Side-chain changes in a nanobody designed against rice thioredoxin Y

The target was the thioredoxin domain of chloroplastic thioredoxin Y from rice: VQAKKQTFSSFDELLEKSEKPVLVDFYATWCGPCQYMVPILQEVSEKLGDKIQVVKIDTEKYTSIANRYQIEALPTFIIFKNGKPCHRFEGALPANQLIQQIESALE

The starting binder was a nanobody (VHH): EVQLVESGGGLVQPGGSLTLSCAASGFSISTYFMAWYRQAPGKKRELVAGILPDGMPQYMDSVKGRFTISRDNAKNSVYLQMNSLRAEDTAVYYCAAEHLQPAPLQYWGQGTLVTVSS

Predicted starting complex, target first:
């Protein structure tokens, strides 16, 4: 999670080249609800890794990416399909609800 | 007018237990993410445990199985039961209320000191 390894070009390239949907977690390290989600995202990545790629963006390190997607609440989750945002939701939630959001977006 | 007041800290021997309490006033905790953070000398403040409005908790790895967070919306209070305490748990513990939307609306308590010393 080093700033020099995350750029607009790198992020845009990831979204466009991904063969599966990408769940992006926009977070900040001071954000308690964001930290609450860490073990939940690990669980989801392990269970659904063949169906979705999980990516985390530190909004304080990557402010231009956060501004581009108008991130105003934390955490914000955006699911991308074929490089385009298709589902967006905000706030911490339990694993079963996160899975429901992902499965709904994969339909 | 919003206040979070922690209590229950103190000196305890390793292996001991403490219960921390956080009483909220000036707002209802019922729709808030409630959390306990701690800050040891020379370290950054870190999330210890958080609990969603519906009561679903999460914990940092080092306290899982030893600490339990709970909330009582009727008493407008949040608790942290700390068991099997270790020297590394020594810190000032802070209660926080964070709105799920919009972030980063946060209220903080003043802190309560927990010292675990043999």
């Amino acid at each position: 999670v080093q700033a020099k390894k995350q750029t607009f070009s790198s992020f845009d390239e990831l979204l466009e080249k991904s063969e599966k949907p990408v769940l992006v977690d926009f977070y900040a390290t001071w954000c308690g609800p964001c930290q609450y989600m860490v073990p939940i995202l690990q669980e989801v990545s392990e269970k659904l890794g063949d169906k979705i790629q999980v990516v985390k963006i530190d909004t304080e390190k990557y402010t231009s990416i956060a501004n581009r997607y108008q991130i105003e609440a934390l955490p914000t989750f955006i699911i991308f399909k074929n490089g385009k945002p298709c589902h967006r939701f905000e706030g911490a939630l339990p694993a079963n609800q996160l899975i429901q959001q992902i499965e709904s977006a994969l339909e | 007018e919003v206040q979070l007041v922690e209590s229950g800290g103190g000196l305890v021997q390793p292996g001991g237990s403490l219960t921390l309490s956080c009483a909220a006033s000036g707002f209802s905790i019922s729709t808030y993410f409630m959390a306990w953070y701690r800050q040891a000398p020379g370290k950054k403040r870190e999330l210890v445990a958080g609990i969603l409005p519906d009561g679903m908790p999460q914990y940092m790895d080092s306290v899982k199985g030893r600490f339990t967070i709970s909330r009582d919306n009727a008493k407008n209070s949040v608790y942290l039961q700390m068991n099997s305490l270790r020297a590394e748990d020594t810190a000032v513990y802070y209660c926080a209320a964070e709105h799920l939307q919009p972030a980063p609306l946060q209220y903080w308590g003043q802190g309560t000191l927990v010292t675990v010393s043999s």

The target site combined Trp30, a helix carrying Gly32, Pro33 and Tyr36, and the stretches Ile71 to Leu74 and Glu90 to Pro94. It was largely nonpolar, with negative charges at Glu72 and Glu90. Numbering is sequential along each chain and follows no antibody scheme. All structures and outcomes were computed, and none was confirmed by experiment. Each design was compared with the best so far, called the working design.

The first change, F33V, replaced a CDR1 phenylalanine that lay against target Gly32, Pro33 and Tyr36. The result was a large predicted loss, and the binder could not be placed reliably. Valine was probably too short to cover the surface beneath the ring.

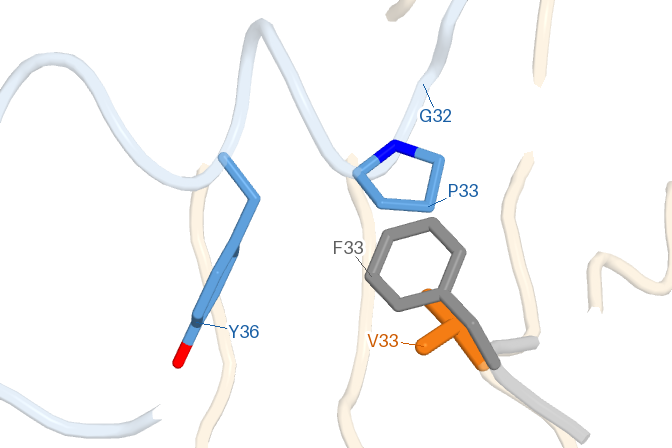
F33V beside target Gly32, Pro33 and Tyr36, with the old side chain gray, the new one orange and target residues blue. Throughout, dashed lines are the polar contacts of just the one model drawn; some don't hold up in repeat predictions, and the text doesn't count them.

Q58L+E98R altered binder Gln58, which touched target Tyr36, Pro39 and Ile40, and binder Glu98, which touched target Pro33 and hydrogen-bonded to the Gly32 backbone. The calculation strongly disfavored the pair and gave no dependable complex. A long, positive arginine may have disrupted that bond, although either change could have been responsible.

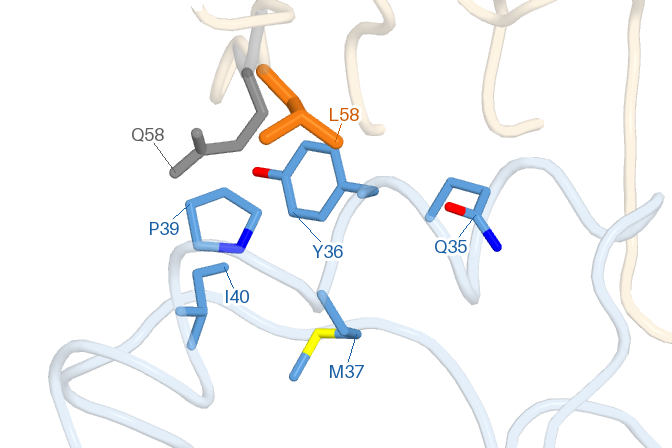
Q58L overlaid on the earlier pose, near target Tyr36, Pro39 and Ile40.

M56S shortened a CDR2 methionine that touched target Pro94 and made a backbone hydrogen bond to target Tyr36. Predicted affinity increased, and this became the working design. Serine kept both contacts, while binder Tyr37 lost its hydrogen bond to the target Gly32 backbone. The contacts did not explain the gain, though a small polar residue may cost less to hold in place than a flexible methionine.

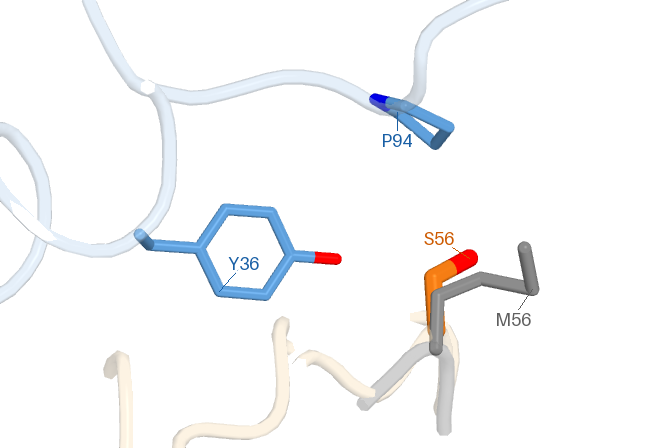
M56S with target Tyr36 and Pro94.

Next came L52F+Q106Y. In CDR2, Leu52 rested among target Tyr36, Ala92, Leu93 and Pro94, and in CDR3, Gln106 hydrogen-bonded to the backbone of target Trp30. This design was expected to be a much weaker binder, and its placement was uncertain. Either new ring might have crowded the interface.

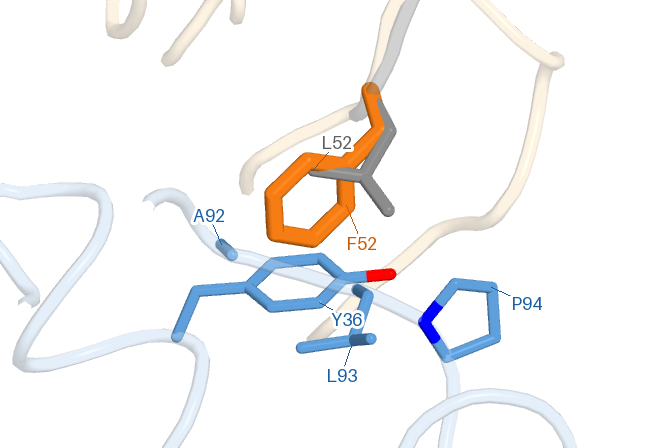
L52F overlaid on the earlier pose, among target Tyr36, Ala92, Leu93 and Pro94.

I51V+L52F paired the same leucine replacement with a trim of binder Ile51, which only grazed target Tyr36. Predicted affinity fell sharply, with no convincing arrangement of the chains. Phe52, shared with the previous design, was the likelier cause, though it was not isolated.

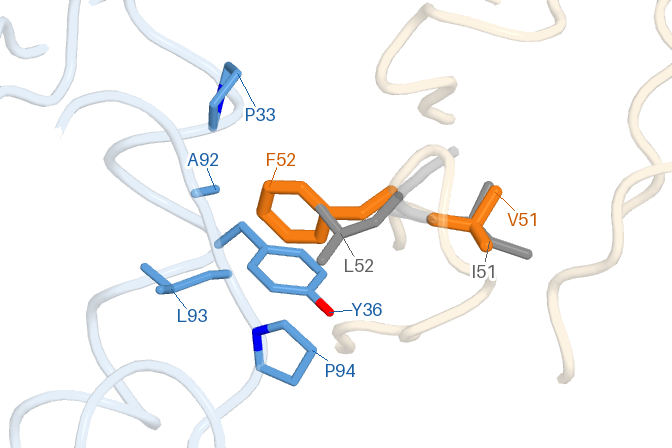
I51V+L52F on the earlier pose, with target Pro33, Tyr36 and Ala92 to Pro94.

F33E put a carboxylate where the binder's ring covered target Gly32, Pro33 and Tyr36. It was heavily disfavored by the calculation, leaving no reliable contacts to inspect. Burying a charge against this mostly nonpolar patch was probably costly.

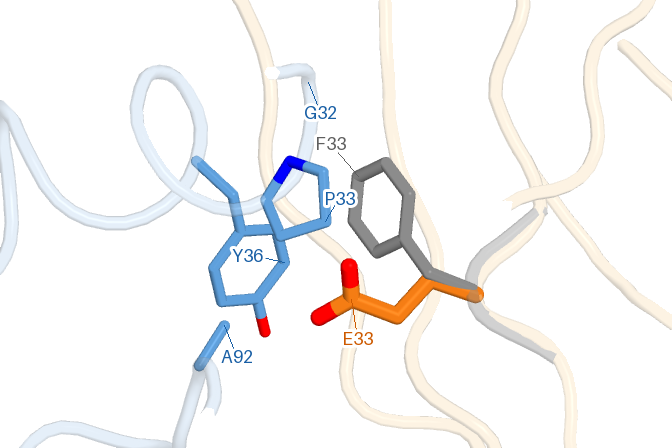
F33E on the earlier pose, with target Gly32, Pro33, Tyr36 and Ala92.

L52R+S56T changed two CDR2 residues that both contacted target Tyr36 and Pro94. A large predicted loss followed, and the complex was poorly defined. Threonine added only a methyl group, so the charged arginine in a nonpolar niche seemed the more plausible cause.

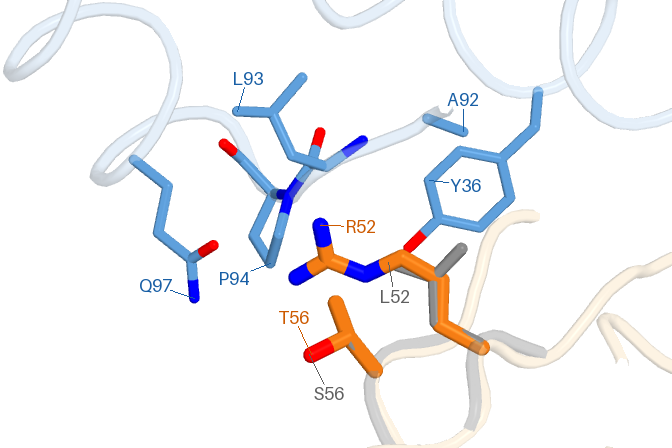
L52R+S56T on the earlier pose, near target Tyr36, Pro94 and Gln97.

L52P changed only the binder leucine lying between target Tyr36 and the Ala92 to Pro94 loop. Predicted affinity decreased steeply, and no trustworthy pose emerged. Proline has less reach and restricts the backbone, so it may have left a gap or distorted CDR2.

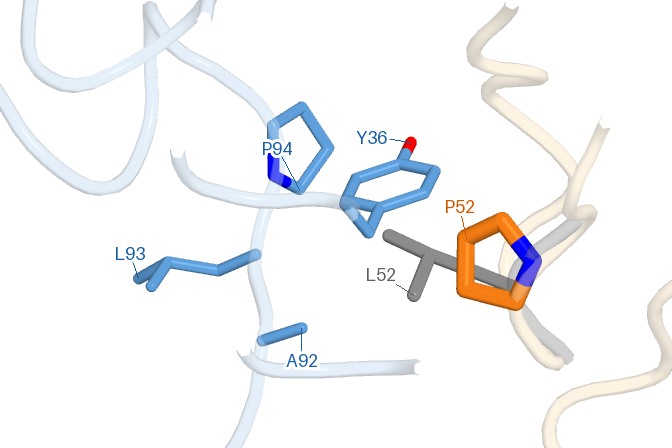
L52P on the earlier pose, with target Tyr36 and Ala92 to Pro94.

L52W offered the same four target residues an indole in place of leucine. The calculation strongly disfavored it and could not settle the binder's position. Hydrophobicity alone was apparently insufficient, and the niche seemed to require leucine's size and shape.

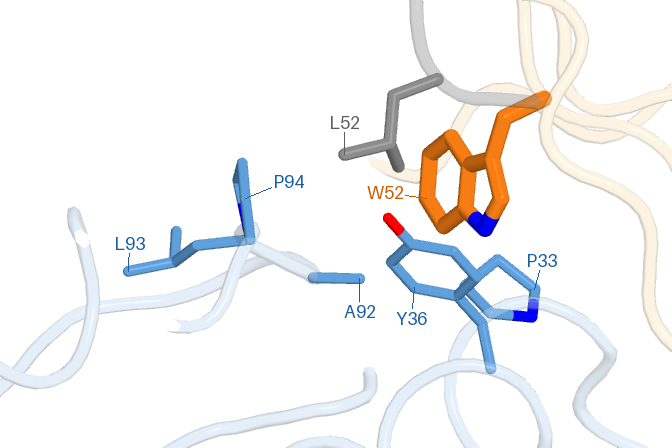
L52W with target Pro33, Tyr36 and Ala92 to Pro94.

F33W enlarged the binder's aromatic side chain over target Gly32, Pro33 and Tyr36. A far weaker binder was expected, with no secure placement. Taken with valine and glutamate, this suggested a close fit to the phenyl ring.

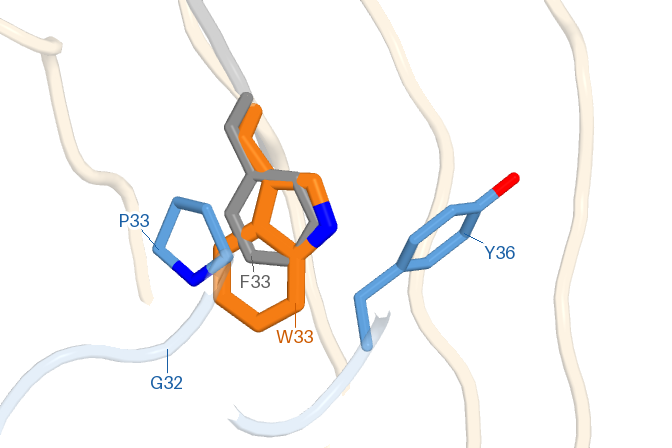
F33W beside target Gly32, Pro33 and Tyr36.

Q101R+A103I changed CDR3. In the working design, Gln101 touched target Ala73, while Ala103 had no consistent partner. The pair gave a predicted gain and was carried forward. Arg101 kept the Ala73 contact and formed salt bridges with target Glu72 and Glu90, and Ile103 lay against target Glu72, Ala73 and Leu74. Binder Leu100 also shifted from target Pro33 to Ala73. Charge pairing and added nonpolar contact could both have helped, but their shares could not be separated.

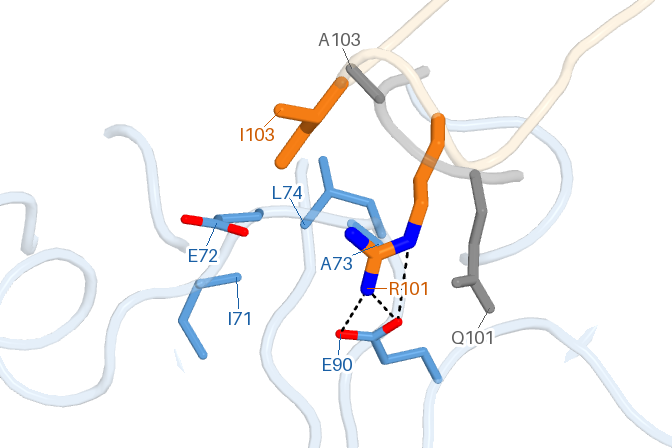
Q101R+A103I with target Ile71 to Leu74 and Glu90.

P104G removed a CDR3 proline ring that leaned on target Trp30. The calculation favored it, and it joined the working design. Glycine only brushed Trp30, while binder Leu100 gained contact with target Glu90. A more flexible backbone may have let the rest of the loop settle better.

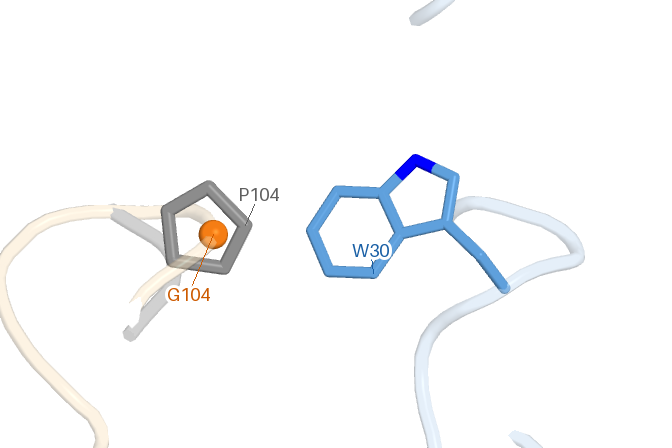
P104G next to target Trp30.

L52F+G104Y replaced the binder leucine beside target Tyr36 and Ala92 to Pro94, along with the glycine skimming target Trp30. The predicted loss was large, and the binding geometry was unresolved. Phe52 again came under suspicion, although tyrosine might also have hindered CDR3.

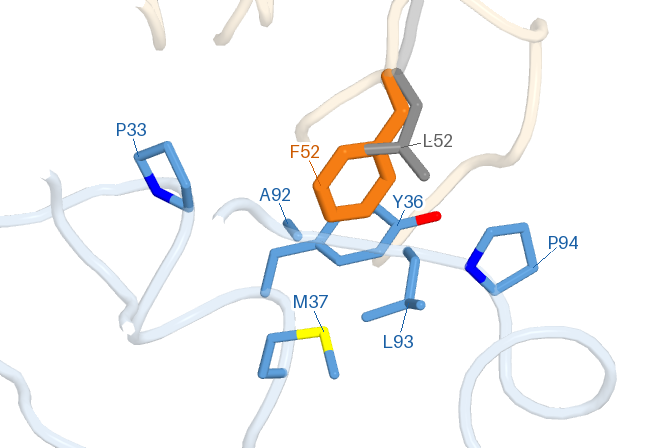
L52F on the earlier pose, with target Tyr36, Met37 and Ala92 to Pro94.

E98L replaced the CDR3 glutamate that touched target Pro33 and hydrogen-bonded to the Gly32 backbone. Predicted affinity decreased greatly. Leucine found no lasting contact, and target Trp30 lost both its packing with binder Ile103 and its backbone hydrogen bond with binder Gln106. Glu98 therefore appeared to anchor the loop through a polar interaction that leucine's side chain could not make.

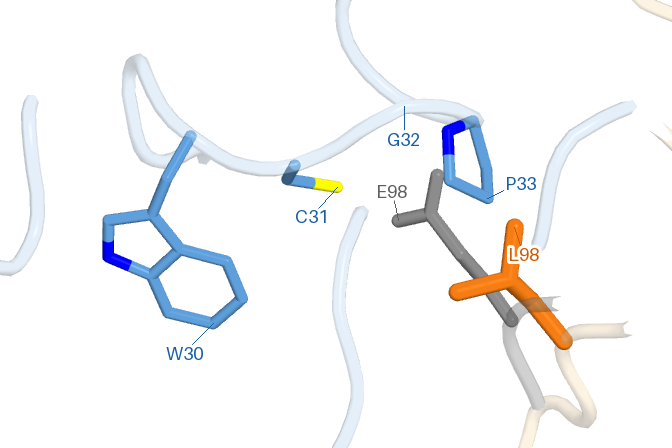
E98L with target Trp30, Cys31, Gly32 and Pro33.

F33R+G104E introduced charges in place of the binder ring on target Gly32, Pro33 and Tyr36 and the glycine near target Trp30. This design was expected to bind much more weakly, and yielded no credible complex. Losing Phe33 could have sufficed, judging from its single replacements, so the effect of Glu104 remained unknown.

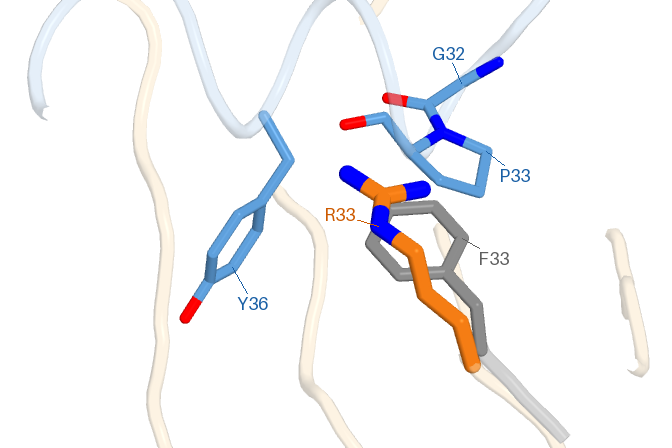
F33R on the earlier pose, with target Gly32, Pro33 and Tyr36.

G50P+D54E altered two CDR2 residues with only glancing contacts, Gly50 with target Tyr36 and Asp54 with target Pro94 and Gln97. Predicted affinity was essentially unchanged, and the pair was not kept. Pro50 packed against Tyr36, and Glu54 just reached Pro94. Binder Gln58 gained a hydrogen bond to the Tyr36 backbone but lost contact with target Pro39, so small gains and losses may have cancelled.

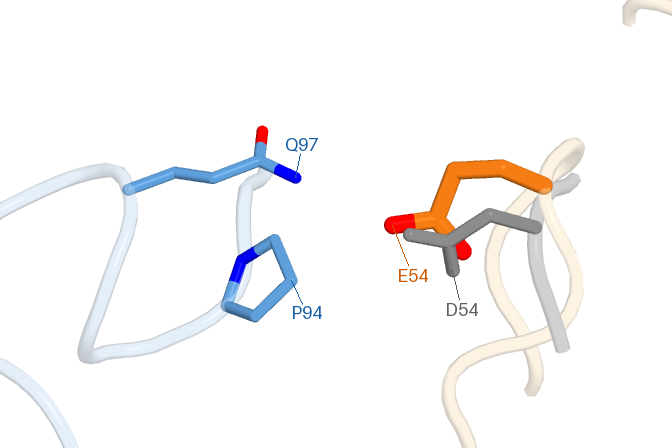
D54E near target Pro94 and Gln97.

The best design overall carried M56S+Q101R+A103I+P104G and was expected to be a much stronger binder than the start. In its confidently modelled interface, binder Tyr37 again hydrogen-bonded to the target Gly32 backbone, and of Arg101's two salt bridges, the one to target Glu90 remained.

Its sequence was: EVQLVESGGGLVQPGGSLTLSCAASGFSISTYFMAWYRQAPGKKRELVAGILPDGSPQYMDSVKGRFTISRDNAKNSVYLQMNSLRAEDTAVYYCAAEHLRPIGLQYWGQGTLVTVSS

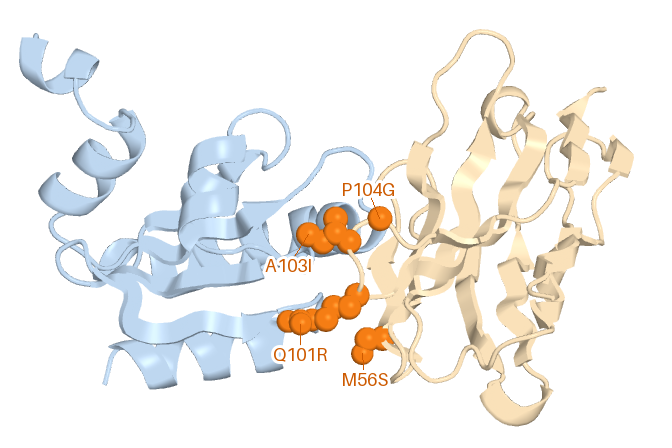
The final complex, with the target pale blue, the binder pale orange and side chains differing from the start as orange spheres.

Against this target, the predictions favored a binder with Phe33 covering target Gly32, Pro33 and Tyr36, Leu52 fitted between target Tyr36 and the Ala92 to Pro94 loop, and Glu98 hydrogen-bonded to the target Gly32 backbone. Around that core they preferred a small serine at 56, a flexible glycine at 104 and, as a pair, a positive Arg101 near target Glu90 with a nonpolar Ile103 against target Trp30 and Glu72 to Leu74. They argued against smaller, bulkier or charged residues at binder position 33, against proline or tryptophan at 52, and against leucine at 98. Phenylalanine or arginine at 52 and arginine at 98 also looked best avoided, although these appeared only alongside other changes.